# Side-chain swaps in a minibinder against a DUF370 domain-containing protein

The target is a DUF370 domain-containing protein from a Chloroflexota bacterium.

Target sequence: MVLIKLANVGFGSFVSLEHTRRALAPQSASVQKLVREQKINATVVDLTNGRRTTAVIPLDNGQLVLVAAQPKKLRTQGLLIDLVEFRRSTPTR

Starting binder sequence: SRKEEVLEALAELIVALQRDGLKKFQKAFKLVGKALEIVQETDDADEIIKSVNEVESAVKSLGGSKKQLEAVEKVKEKAKELKNQ

Co-folded model of the target and the binder:
Amino acid sequence: MVLIKLANVGFGSFVSLEHTRRALAPQSASVQKLVREQKINATVVDLTNGRRTTAVIPLDNGQLVLVAAQPKKLRTQGLLIDLVEFRRSTPTR
Amino acid sequence: SRKEEVLEALAELIVALQRDGLKKFQKAFKLVGKALEIVQETDDADEIIKSVNEVESAVKSLGGSKKQLEAVEKVKEKAKELKNQ
Repeated sequence: MVLIKLANVGFGSFVSLEHTRRALAPQSASVQKLVREQKINATVVDLTNGRRTTAVIPLDNGQLVLVAAQPKKLRTQGLLIDLVEFRRSTPTR
Repeated sequence: SRKEEVLEALAELIVALQRDGLKKFQKAFKLVGKALEIVQETDDADEIIKSVNEVESAVKSLGGSKKQLEAVEKVKEKAKELKNQ
């Protein structure tokens, strides 16, 4: 059984956290510049459903995901993580 | 459990869609999320299979890779196993 950590980012969307980098604050000027630059190259995936972006999640493949999930929910994303416990390679935390 | 196996297969499909270009496959990605919710909410295998078939159609119409299509087939197999309870 392999644990796959999914974040429920709202609007029926679930994002795998295993191949993501740390979520970034959308109000940061450097993050806003990054998002703007990546939109030119069509590497931004908008999962906000038109609502205010609450986090920017960089993927290991270079894409950025915009989400509108409440920050508390992002930090306590355990709904699907708790469905399948990681038994392989026994990672700590 | 067989529901956990379906959920795991759906999660693997999410990883596959995410790796190969989430922008391209966004519609299929959202349908996988809907399927995850349905599996969590119901024990009706026919409803689950119907949602998985929608995922399959979307992945195929968007030009899914061999790995993505293999992941879809695994989800279909696990969903069909729910009917054998």

All structures and binding effects described here are computed predictions, not experimental measurements.

## A11→M + G21→L + Q26→Y

Within the binder, A11→M + G21→L + Q26→Y decreases predicted affinity relative to the starting design, the current parent. There, first-helix A11 rests against target I4 and L6, loop residue G21 grazes target N61 and Q63, and second-helix Q26 hydrogen-bonds to the target's D46 backbone. The candidate has no reliable bound structure; added bulk may be responsible.

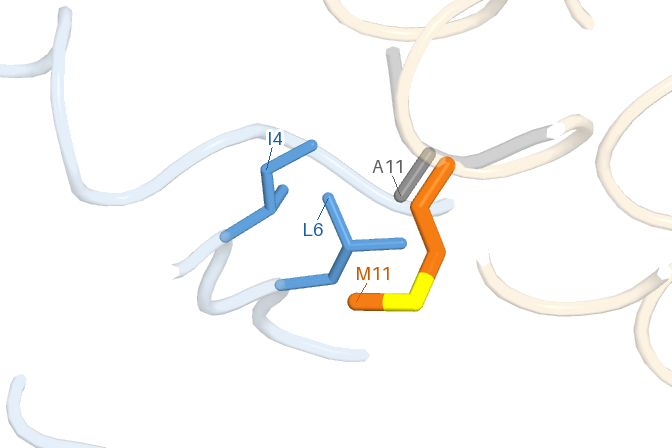
A11→M beside target I4 and L6, with the old side chain gray, the new one orange and target residues blue. In every panel, a dashed line is a polar contact in that particular model; only those that persist from model to model count as bonds in the text.

## E4→L + A11→M + Q18→K

For this binder, E4→L + A11→M + Q18→K is predicted to hinder binding severely. Parent E4 makes no lasting contact, whereas Q18 hydrogen-bonds to the target's S16 backbone and lies against target L59. Lysine may not reproduce that amide's bonding, but the candidate's placement is too uncertain to tell.

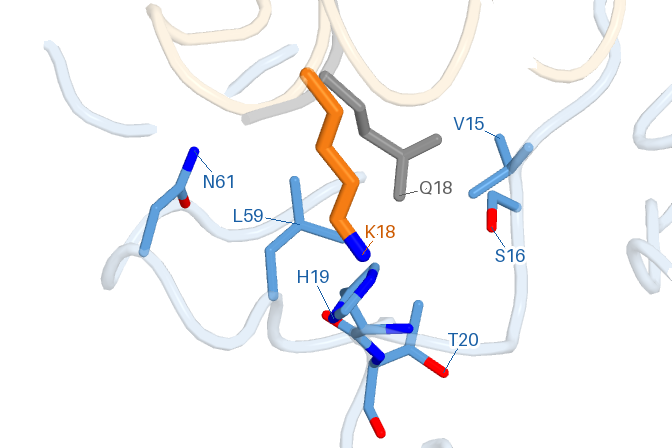
Q18→K, laid onto the parent's pose, near target S16, L59 and N61.

## D20→E + G21→D

The D20→E + G21→D variant is a keeper: it is predicted to bind better and becomes the parent. Binder E20 just reaches target N61, and D21 hydrogen-bonds to target Q63, which glycine only brushed. The carboxylate plausibly suits this polar partner, though neither swap is tested alone.

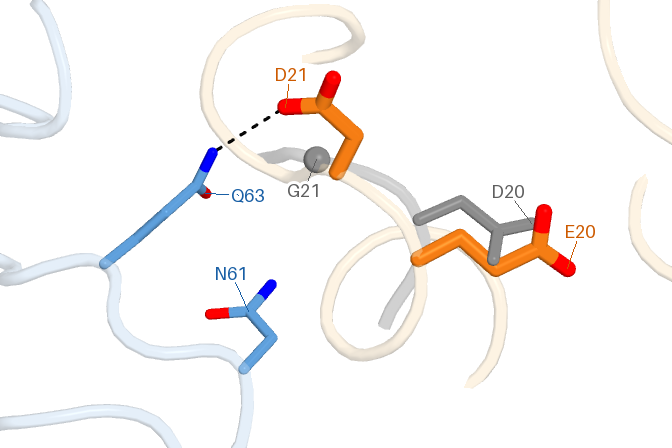
D20→E + G21→D beside target N61 and Q63.

## Q18→N + R19→E

Taken together, Q18→N + R19→E is expected to bind far less tightly than the parent, with no credible docked arrangement. The shorter asparagine may fall short of the target's S16 backbone, while glutamate reverses the charge of a side chain lying against target H19.

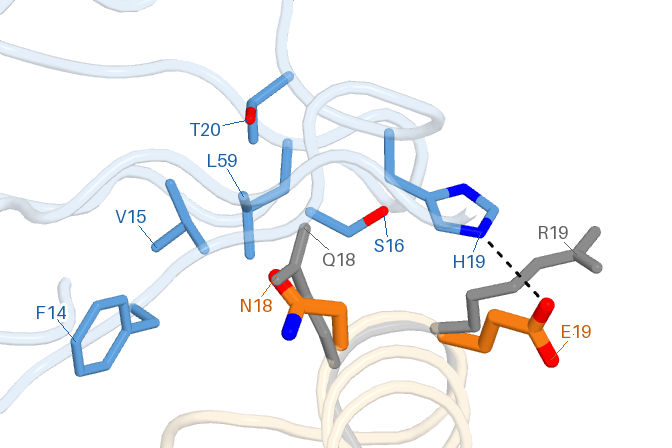
Q18→N + R19→E near target S16, H19 and L59.

## I14→A + L22→Q + E37→V

Note: I14→A + L22→Q + E37→V is expected to weaken the complex greatly. In the parent, I14 meets target L6, L22 covers target V45 and L59, and E37 lies against target F14. The candidate cannot be placed reliably, but polar glutamine seems a poor match for the hydrophobic V45 and L59.

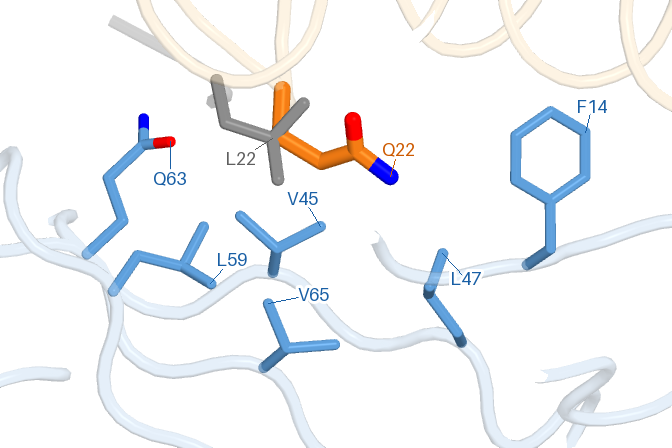
L22→Q near target V45, L59 and Q63.

## A11→D + L22→P + G33→A

The A11→D + L22→P + G33→A change sharply decreases predicted affinity and leaves the binding mode unresolved. Aspartate brings charge to a position facing target I4 and L6. Proline may distort the binder loop, whose backbone hydrogen-bonds to target Q63, and alanine adds a methyl near target G12 and F14.

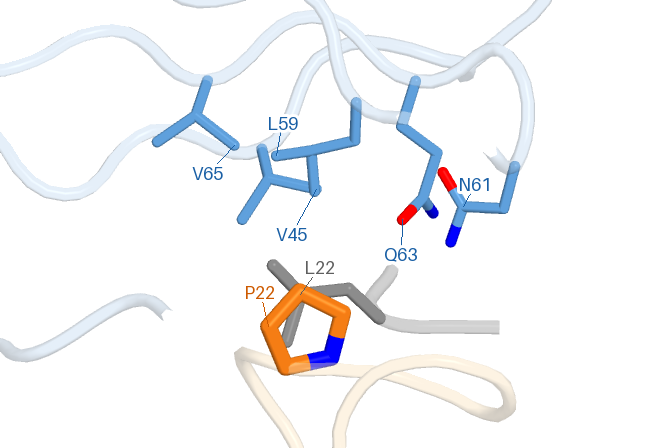
L22→P near target V45, L59 and Q63.

## I14→N + R19→H

For this binder, I14→N + R19→H is roughly binding-neutral in the prediction, and the parent stays. Binder N14 retains contact with target L6 and adds a hydrogen bond to the target's F14 backbone, perhaps offsetting lost hydrophobic surface. The new histidine meets target H19 as arginine did. Added contacts with target R87 and S89 bring no net gain.

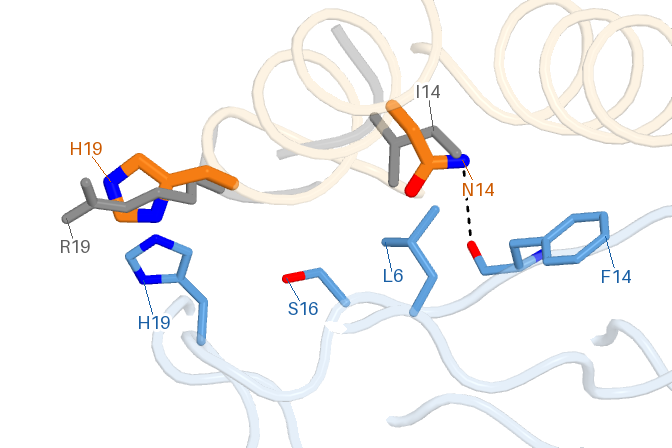
I14→N + R19→H beside target L6, F14 and H19.

## A11→L + F29→I

The A11→L + F29→I variant is dropped, with worse predicted binding. Binder L11 reaches the same target residues as alanine, I4 and L6. Binder F29 covered target F14 and V15, but isoleucine only skims F14. Hydrogen bonds to the target's V44 and D46 backbones also disappear, suggesting a looser fit.

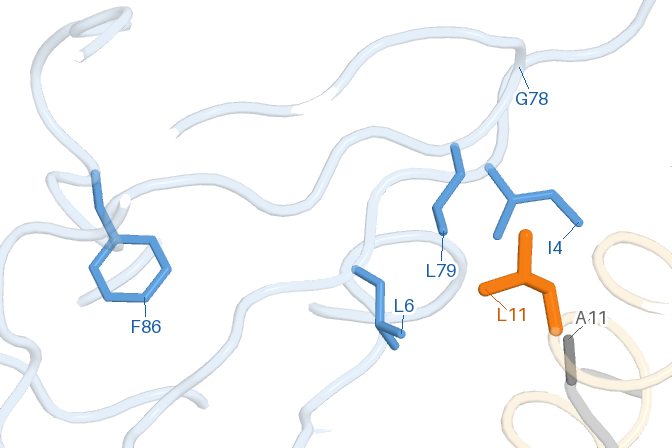
A11→L near target I4 and L6.

## L22→V + Q26→Y + F29→L

Taken together, L22→V + Q26→Y + F29→L is predicted to bind much less tightly than the parent. No dependable complex emerges. Two swaps shrink side chains that covered target V45, L59, F14 and V15, which could leave gaps. The third replaces the amide bonded to the target's D46 backbone with a bulky ring.

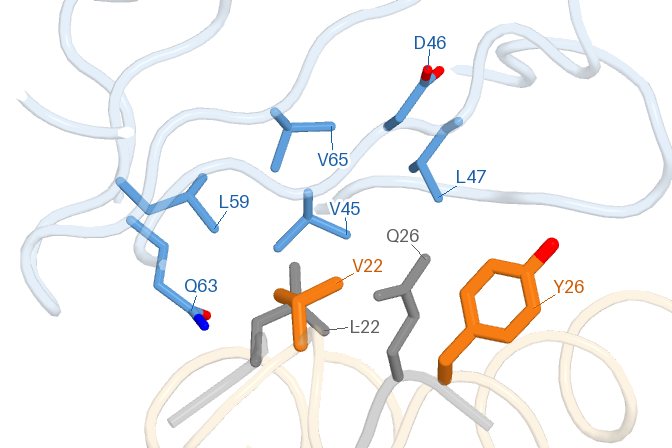
L22→V + Q26→Y near target V45, D46 and L59.

## Q18→T + L22→Q

Note: Q18→T + L22→Q is expected to weaken the complex substantially, and its geometry is uncertain. Both original side chains touch target L59. Threonine shortens one and glutamine makes the other polar, so this patch probably loses cover from both sides.

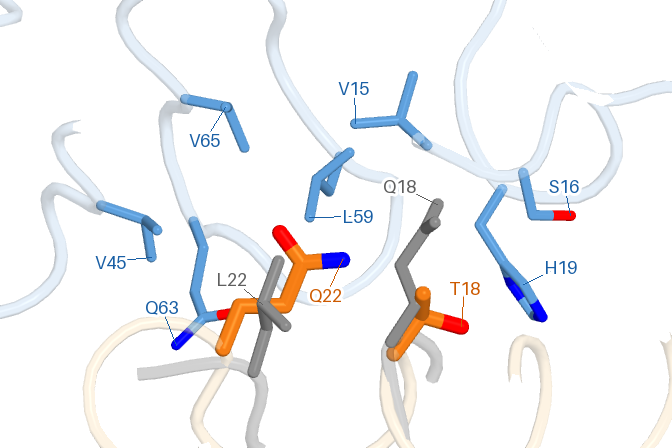
Q18→T + L22→Q near target S16, V45 and L59.

## L7→F + Q18→H

Within the binder, L7→F + Q18→H greatly decreases predicted affinity. Position 7 has no persistent target contact before or after. Binder H18 keeps the hydrogen bond to the target's S16 backbone and also touches target V15 and H19, while binder R19 loses its contact with that histidine. These modest shifts do not explain so large a loss.

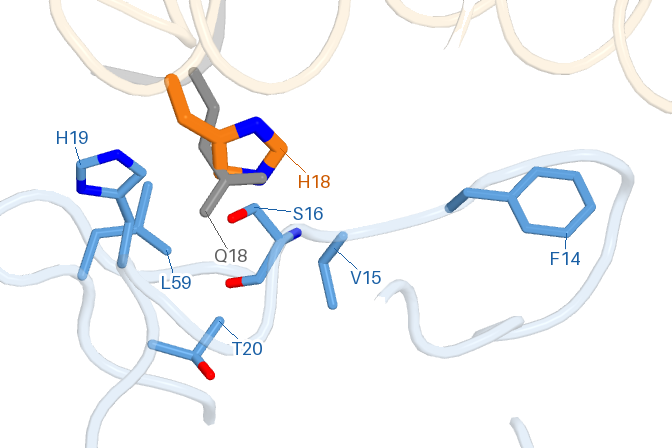
Q18→H near target V15, S16, H19 and L59.

## E8→Q + K23→V

For this binder, E8→Q + K23→V is predicted to help binding, and the candidate becomes the parent. Binder Q8 adds hydrogen bonds to the backbones of target R87 and R88, and binder E12 gains a salt bridge with R88. Loop residue V23 gives up lysine's hydrogen bond to the target's V44 backbone but nestles against target T43, V45 and Q63. Either swap could supply the gain.

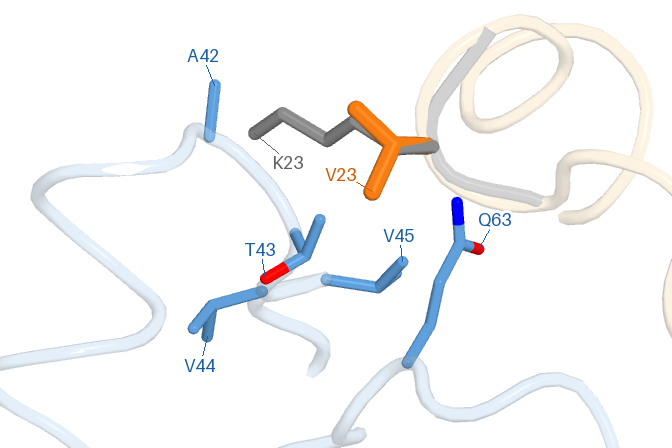
K23→V beside target T43, V44, V45 and Q63.

## V23→K + F29→A + K80→E

The V23→K + F29→A + K80→E variant is dropped, as its predicted binding is far worse. Binder K23 recovers its earlier contacts, and position 80 stays off the interface. Binder A29 no longer reaches target F14 or V15. Because earlier parents accommodate K23, the missing aromatic ring is the likelier main cause.

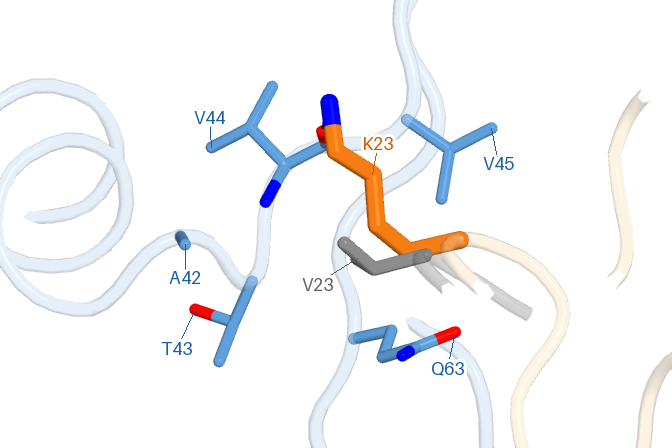
V23→K beside target T43, V44 and V45.

## L22→I + Q26→K + L36→Y

Taken together, L22→I + Q26→K + L36→Y is predicted to bind more tightly than the parent, and replaces it. Binder I22 keeps target V45 and L59 covered and adds side-chain contact with target Q63. Binder K26 restores a hydrogen bond to the target's D46 backbone that the parent had lost. Binder Y36 retains target F14 and trades F86 for L6. Fuller coverage of the target's strands may explain the gain, with no single swap isolated.

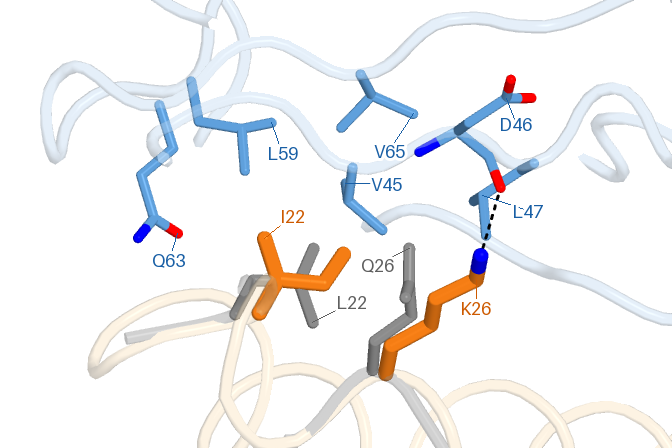
L22→I + Q26→K near target V45, D46, L59 and Q63.

## A11→L + R19→Q

Note: A11→L + R19→Q is expected to weaken the complex considerably. Binder L11 touches target L6 as well as I4, and Q19 adds a hydrogen bond to target H19. However, binder E12 loses target I4 and binder I14 loses target F14. Leucine may nudge the first helix outward, though the contacts explain the loss only partly.

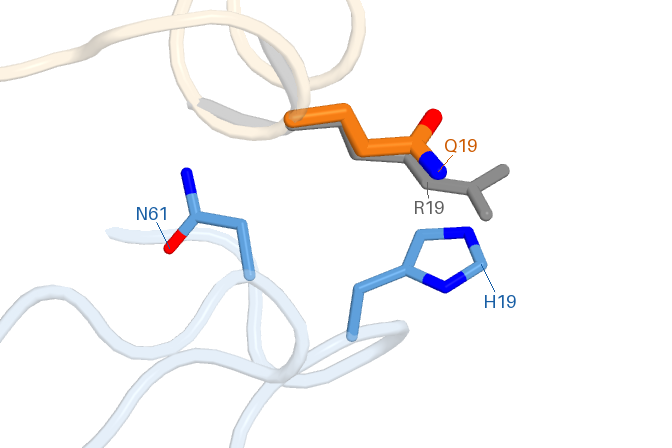
R19→Q beside target H19 and N61.

## F29→A + E37→D

The F29→A + E37→D change steeply decreases predicted affinity. Binder D37 still touches target F14, but A29 abandons the ring's contacts with target F14, V15 and L47. Binder I22 also slips off target L59 and Q63, suggesting that the ring supports the neighbouring interface.

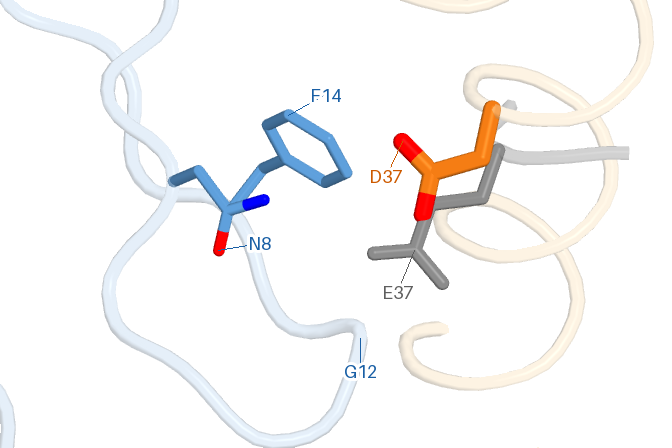
E37→D near target N8, G12 and F14.

## The final design

The best design carries E8→Q + D20→E + G21→D + L22→I + K23→V + Q26→K + L36→Y. It is predicted to bind far better than the starting design, with a confidently modelled interface.

Final binder sequence: SRKEEVLQALAELIVALQREDIVKFKKAFKLVGKAYEIVQETDDADEIIKSVNEVESAVKSLGGSKKQLEAVEKVKEKAKELKNQ

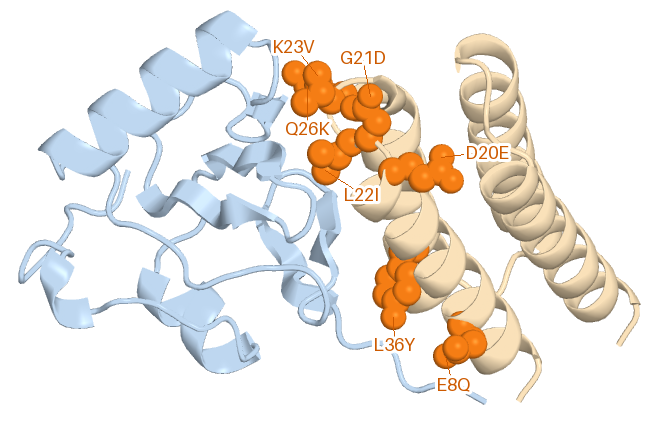
The final complex, with the target pale blue, the binder pale orange and side chains that differ from the start as orange spheres.

## What the target wants from a binder

The predictions favor hydrophobic cover over the target's strands: binder F29 on target F14, V15 and L47, leucine or isoleucine at binder position 22 on target V45 and L59, and binder Y36 on target L6 and F14. Compact side chains suit binder positions 11 and 23, with alanine facing target I4 and valine facing target V45.

They also favor hydrogen bonds from binder Q18 to the target's S16 backbone, binder D21 to target Q63, and binder K26 to the target's D46 backbone. Binder Q8 is less firmly assigned, since its partners shift to target M1 and V2 in the final model. Binder positions 14 and 19 tolerate asparagine and histidine together.

The predictions disfavor replacing binder A11, Q18 or F29, and placing glutamine, proline or valine at position 22. Every candidate with such a swap fares worse, although each also carries other swaps, so these individual preferences remain inferences.